Side-chain swaps in a minibinder against holo-[acyl-carrier-protein] synthase

The target was holo-[acyl-carrier-protein] synthase from Halothermothrix orenii: MIRGIGIDIVEVNRISDMVDKWGERFLNKVYTPYEVNYCKFKSNTYECLAGRFAAKEAFVKMLGTGFKHIYFKDIEVRSDEKGKPYLRIKGNADRLTKESGIKRIHLSISHERKFAIAFVVGEEG

The starting design was a 66-residue minibinder: MVYWDKEKNTLVIIMEDKEKGITTQIDIKFDPDTNILSLQVIVVIRTDEGIIRITLDPFEIPQPRN

The site lay mostly on the target's β-strands. There, I2, I5, I7, I9, F115, I117, F119 and V121 formed a hydrophobic surface, bordered by a more polar stretch from H106 to E112 and a loop carrying R113 and K114. The binder covered it mainly with strands 3 to 6 and their adjoining loops.

All structures and binding effects here are model predictions, and experiments might show something different. At each step, a script made one or more swaps in the parent, meaning the best design up to that point.

Step 1 tried I26V/L39P, which ranked worse than the parent. In the starting binder, I26 on strand 3 grazed target I5 and F119, while L39 on strand 4 rested against target I2 and F119. The variant could not be placed reliably on the target. Proline lacks the backbone NH used in strand pairing and may have disturbed the sheet, though its effect could not be separated from that of the smaller valine.

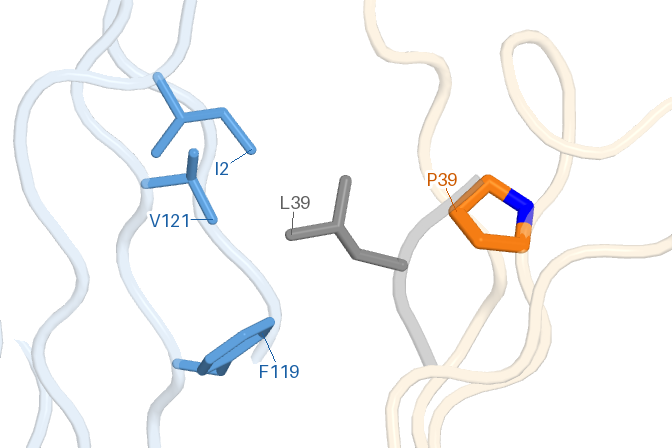
L39P beside target I2, F119 and V121, with the old side chain in gray, the new one in orange and target residues in blue. Throughout, dashed lines are the polar contacts of just the one model drawn; some don't hold up in repeat predictions, and the text doesn't count them.

With I54V/F59N in step 2, predicted affinity decreased. Binder I54 on strand 5 had touched target E112 and I117, and F59 on strand 6 had covered target H106, L107, S108, F119 and V121. No dependable bound structure emerged. Both swaps removed nonpolar surface, so either could have contributed.

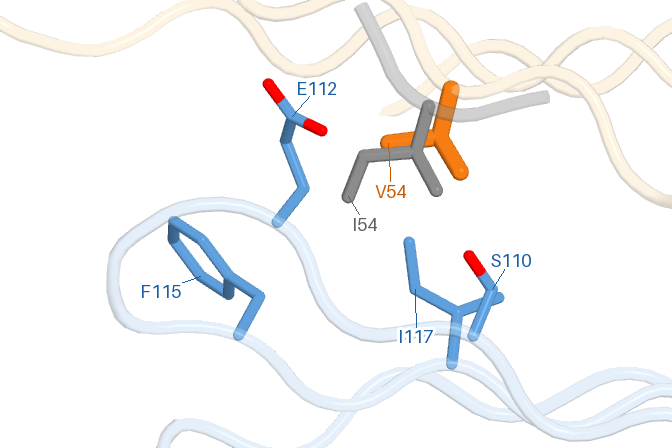
I54V with target S110, E112, F115 and I117.

Step 3, I45R, was disfavored by the calculation. The binder's isoleucine on strand 4 had leaned on target F115, and with arginine the binding arrangement became uncertain. A long, charged side chain was probably a poor substitute for a compact hydrophobic one beside that ring.

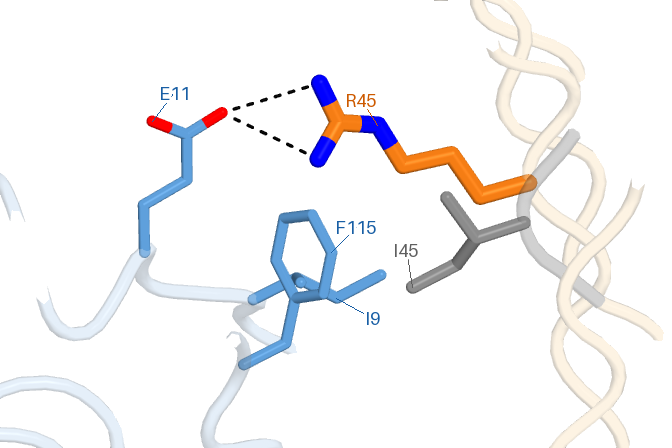
I45R with target I9, E11 and F115.

M15Y, in step 4, left the ranking about the same, and the parent was retained. On binder strand 2, methionine had only brushed target I7, and tyrosine found no lasting contact. The position seemed too peripheral for this swap to matter.

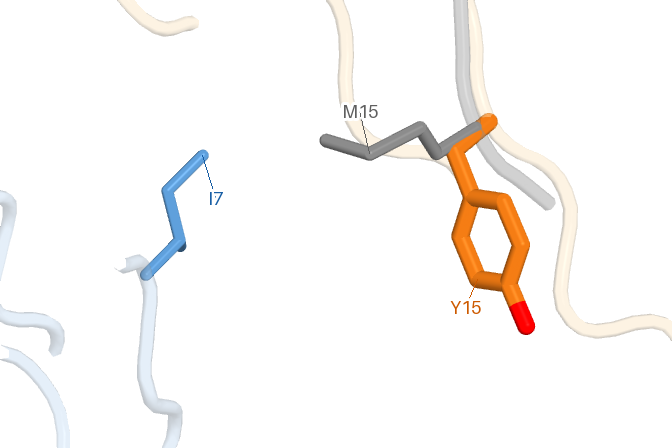
M15Y with target I7.

Step 5 introduced I54K, and the design ranked worse. Where the binder's isoleucine had met target E112 and I117, lysine gave no trustworthy model of the complex. A nearby glutamate can look like an invitation for a positive charge, but the cost of stripping water from lysine may have outweighed any attraction.

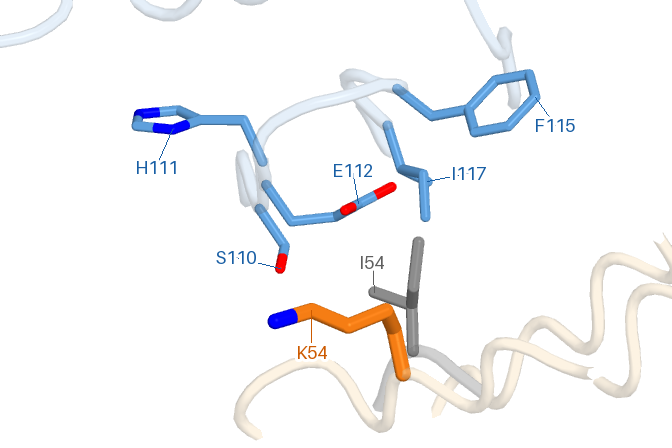
I54K with target S110, H111, E112, F115 and I117.

After L56I in step 6, predicted affinity was essentially unchanged. From a binder loop, leucine had reached target S108, S110 and I117, whereas isoleucine touched only I117. Keeping that hydrophobic contact may have been enough. The starting design remained the parent.

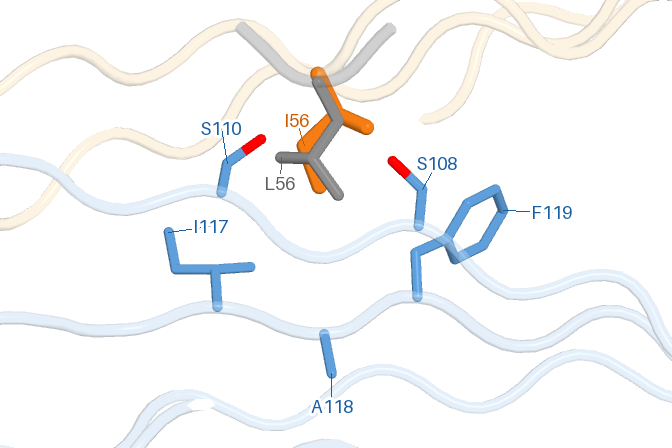
L56I with target S108, S110, I117, A118 and F119.

Step 7 combined V41L/Q63L and ranked better, making this variant the parent. On binder strand 4, L41 kept valine's partners, target I7 and F119, and its extra carbon may have filled the space between them more fully. In the binder's tail, L63 gave up glutamine's hydrogen bond to target E123 and found no stable replacement. Binder L37 also lost touch with target I2, and L39 with target F119. This step alone could not assign the gain to either swap.

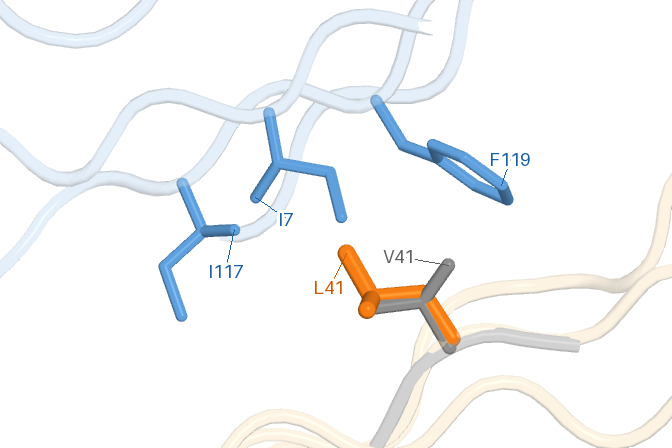
V41L with target I7, I117 and F119.

Step 8 applied L63Q, and predicted affinity increased. Neither residue held a steady target contact in this comparison, so a restored hydrogen bond was not evident; glutamine may simply have suited an exposed position better. Binder L37 regained target I2, while L39 exchanged target I2 for F119. This new parent differed from the start only by V41L, which showed that the leucine was favored on its own.

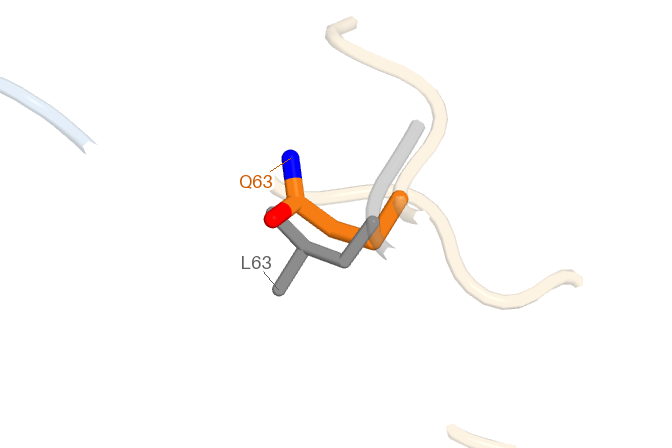
L63Q, with no target residue near enough to be drawn.

I26F came in step 9 and ranked far worse. In the parent, binder I26 sat against target I5, I7 and F119. Phenylalanine kept I5 and F119 but lost I7, while binder L37 left target I2 and L39 picked up target V121. Those shifts suggested that the rigid ring did not fit without disturbing its neighbors.

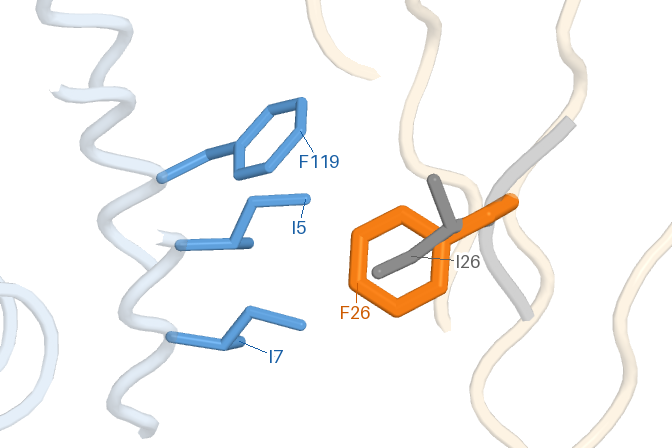
I26F with target I5, I7 and F119.

In step 10, I54M was favored by the calculation and carried forward. Binder M54 retained isoleucine's contacts with target E112 and I117 and extended to S110, H111 and F115. Binder E49, already paired with target K114, also gained a salt bridge to R113. Methionine is unbranched and flexible, which probably let it lie along the target strand. Lysine had offered similar length in step 5, so the useful feature appeared to be reach without charge.

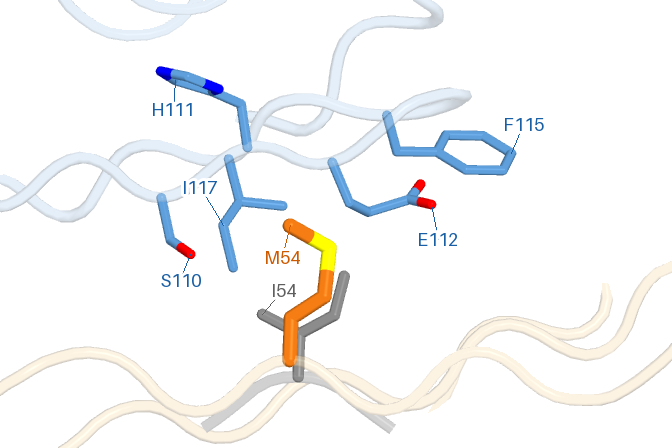
I54M with target S110, H111, E112, F115 and I117.

Step 11 made the pair I45L/I52L, and predicted affinity decreased sharply. Binder L45 still touched target F115, and L52 on strand 5 kept target E112 and F115 but lost K114. Binder M54 also slipped off target F115. Leucine differs from isoleucine only in where it branches, so packing around this ring may have depended on exact shape. These modest contact changes did not fully explain so large a drop, or show which swap mattered more.

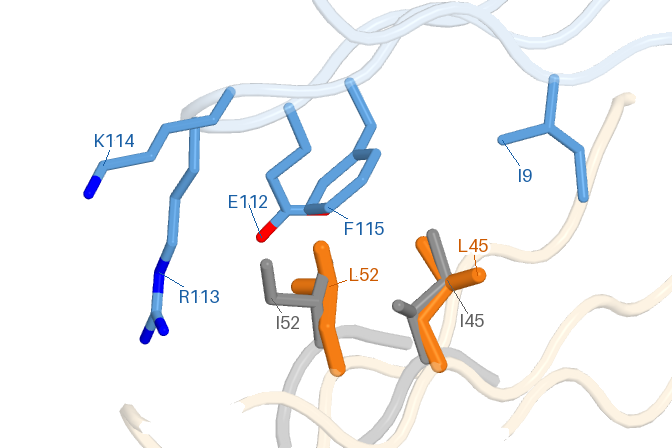
I45L/I52L with target I9, E112, R113, K114 and F115.

The I45V/L56N variant of step 12 ranked worse. Binder V45 stayed on target F115, but N56 kept only S108 of leucine's partners, losing target S110 and I117. Binder T55 gained a backbone hydrogen bond to target S110, while M54 lost target S110 and H111, and E49 lost its bridge to target R113. Unlike isoleucine in step 6, asparagine gave up the hydrophobic contact with I117. That was a plausible cause, although the valine may have shared the blame.

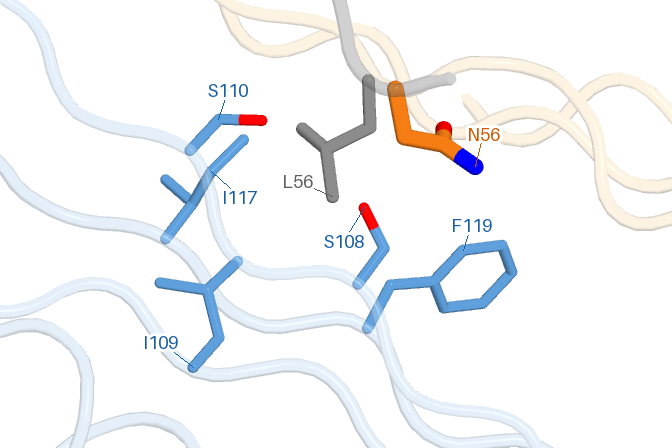
L56N with target S108, I109, S110, I117 and F119.

Q63D, in step 13, decreased predicted affinity. The binder's glutamine had made only glancing contact with target E123, and aspartate made none that persisted. Repulsion between the two acidic groups was one possible reason, since charges can act without touching.

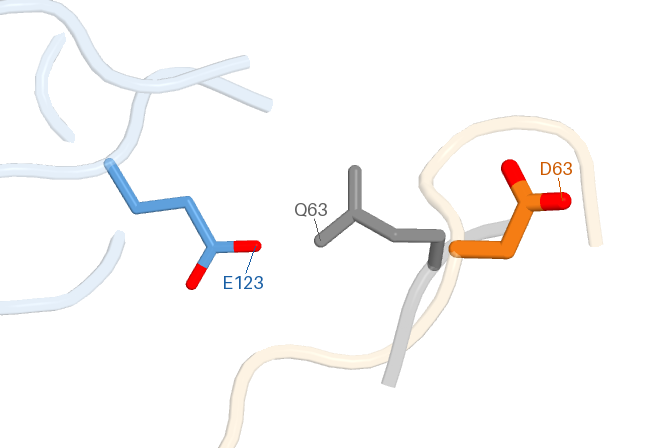
Q63D with target E123.

Step 14 tested L41F, which the calculation strongly disfavored. The ring kept target I7 and F119 and added I117, and binder L56 gained target I109. Elsewhere, binder I22 came away from target I9, I26 from target I7, and E49 from target R113. Going from valine to leucine had helped here, but phenylalanine apparently overfilled the space, gaining local contact at the expense of the wider interface.

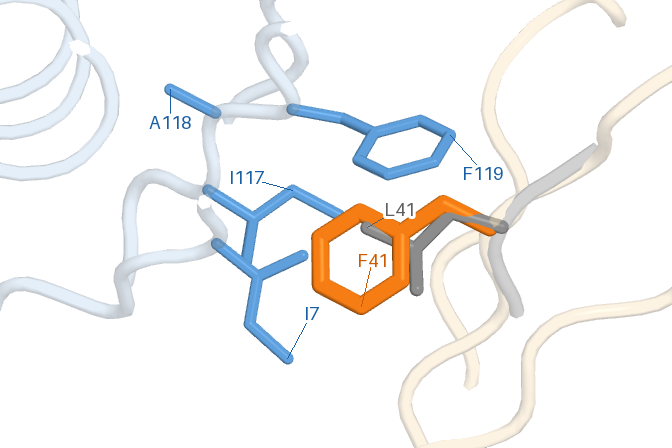
L41F with target I7, I117, A118 and F119.

With I45W/E49W in step 15, the design ranked far worse. The parent had I45 against target F115, and its loop residue E49 bridged to target R113 and K114. The variant's position on the target could not be predicted with confidence. Crowding at binder position 45, loss of the negative charge at 49, or both could have been responsible.

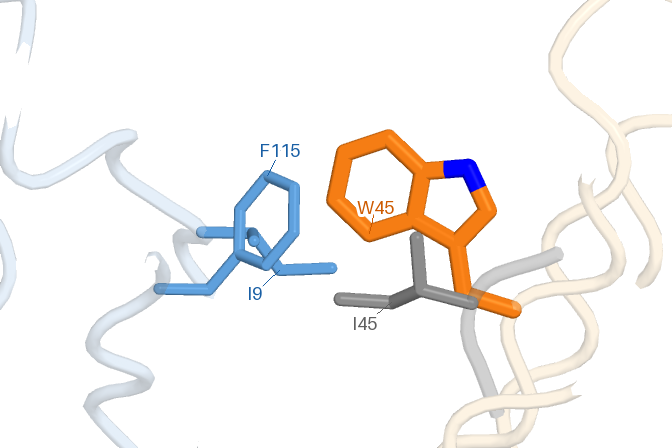
I45W with target I9 and F115.

Step 16, F59I, increased predicted affinity and gave a new parent. Binder I59 touched the same target residues as the phenylalanine: H106, L107, S108, F119 and V121. Meanwhile, binder I26 gained contact with target F119, and L56 with target I109. A smaller hydrophobic residue well suited to a strand may have let the surfaces settle closer together.

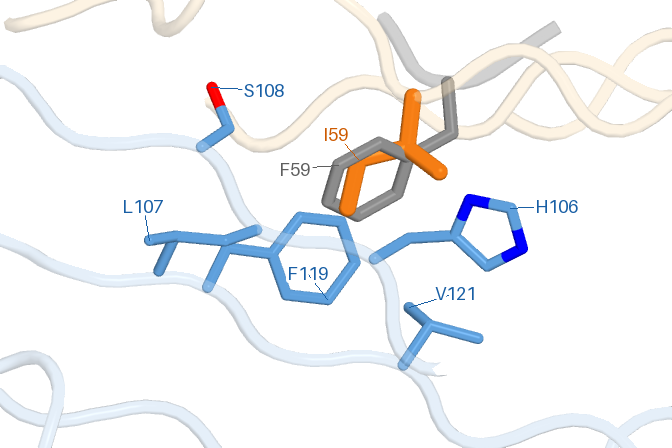
F59I with target H106, L107, S108, F119 and V121.

In step 17, I61Q ranked far worse than the parent. Isoleucine on binder strand 6 had rested against target H106, and glutamine kept that contact while adding a hydrogen bond to the same residue. The contacts therefore did not explain the loss. Possibly the new bond failed to repay the cost of partly burying a polar amide.

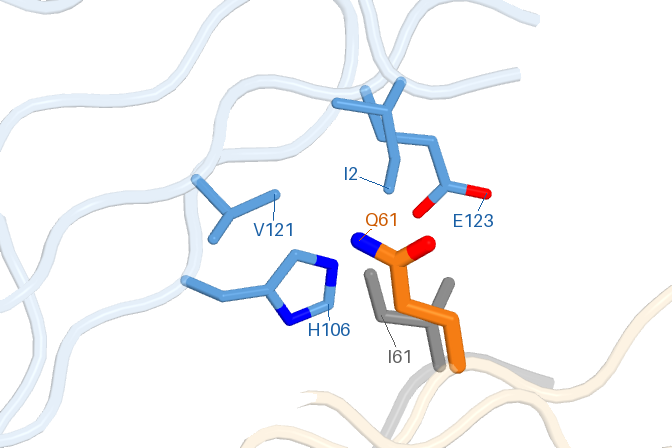
I61Q with target I2, H106, V121 and E123.

The best design overall came from step 16, carried V41L/I54M/F59I, and ranked far better than the start, with a confidently predicted interface: MVYWDKEKNTLVIIMEDKEKGITTQIDIKFDPDTNILSLQLIVVIRTDEGIIRMTLDPIEIPQPRN

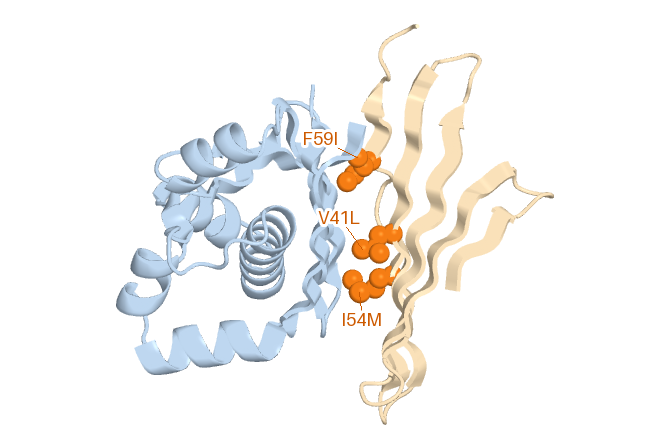
The final complex, with the target in pale blue, the binder in pale orange and side chains that differ from the start as orange spheres.

Against this target, the predictions favored a broad face of carefully sized, nonaromatic hydrophobic side chains. Binder I26, L39, L41 and I59 gathered around target F119. Leucine was the best residue tried at 41, and isoleucine at 26 and 59, with phenylalanine ranking lower at all three. Nearby, binder I61 was strongly preferred to glutamine against target H106.

Toward target F115 and I117, the calculation favored keeping binder I45 and I52, although 52 was only changed as part of a pair. Position 54 did best with methionine's uncharged reach, and 56 accepted leucine or isoleucine. At the edges, the best design kept E49 opposite target R113 and K114, a pairing never tested in isolation, and a neutral, polar glutamine at 63.

The predictions argued against aromatic bulk around target F119, positive charge at binder positions 45 and 54, and negative charge at 63. Paired swaps also cast doubt on proline in strand 4 and asparagine at 56 or 59. An added contact or hydrogen bond was no guarantee of a better ranking, so each swap was best judged by how the whole interface responded.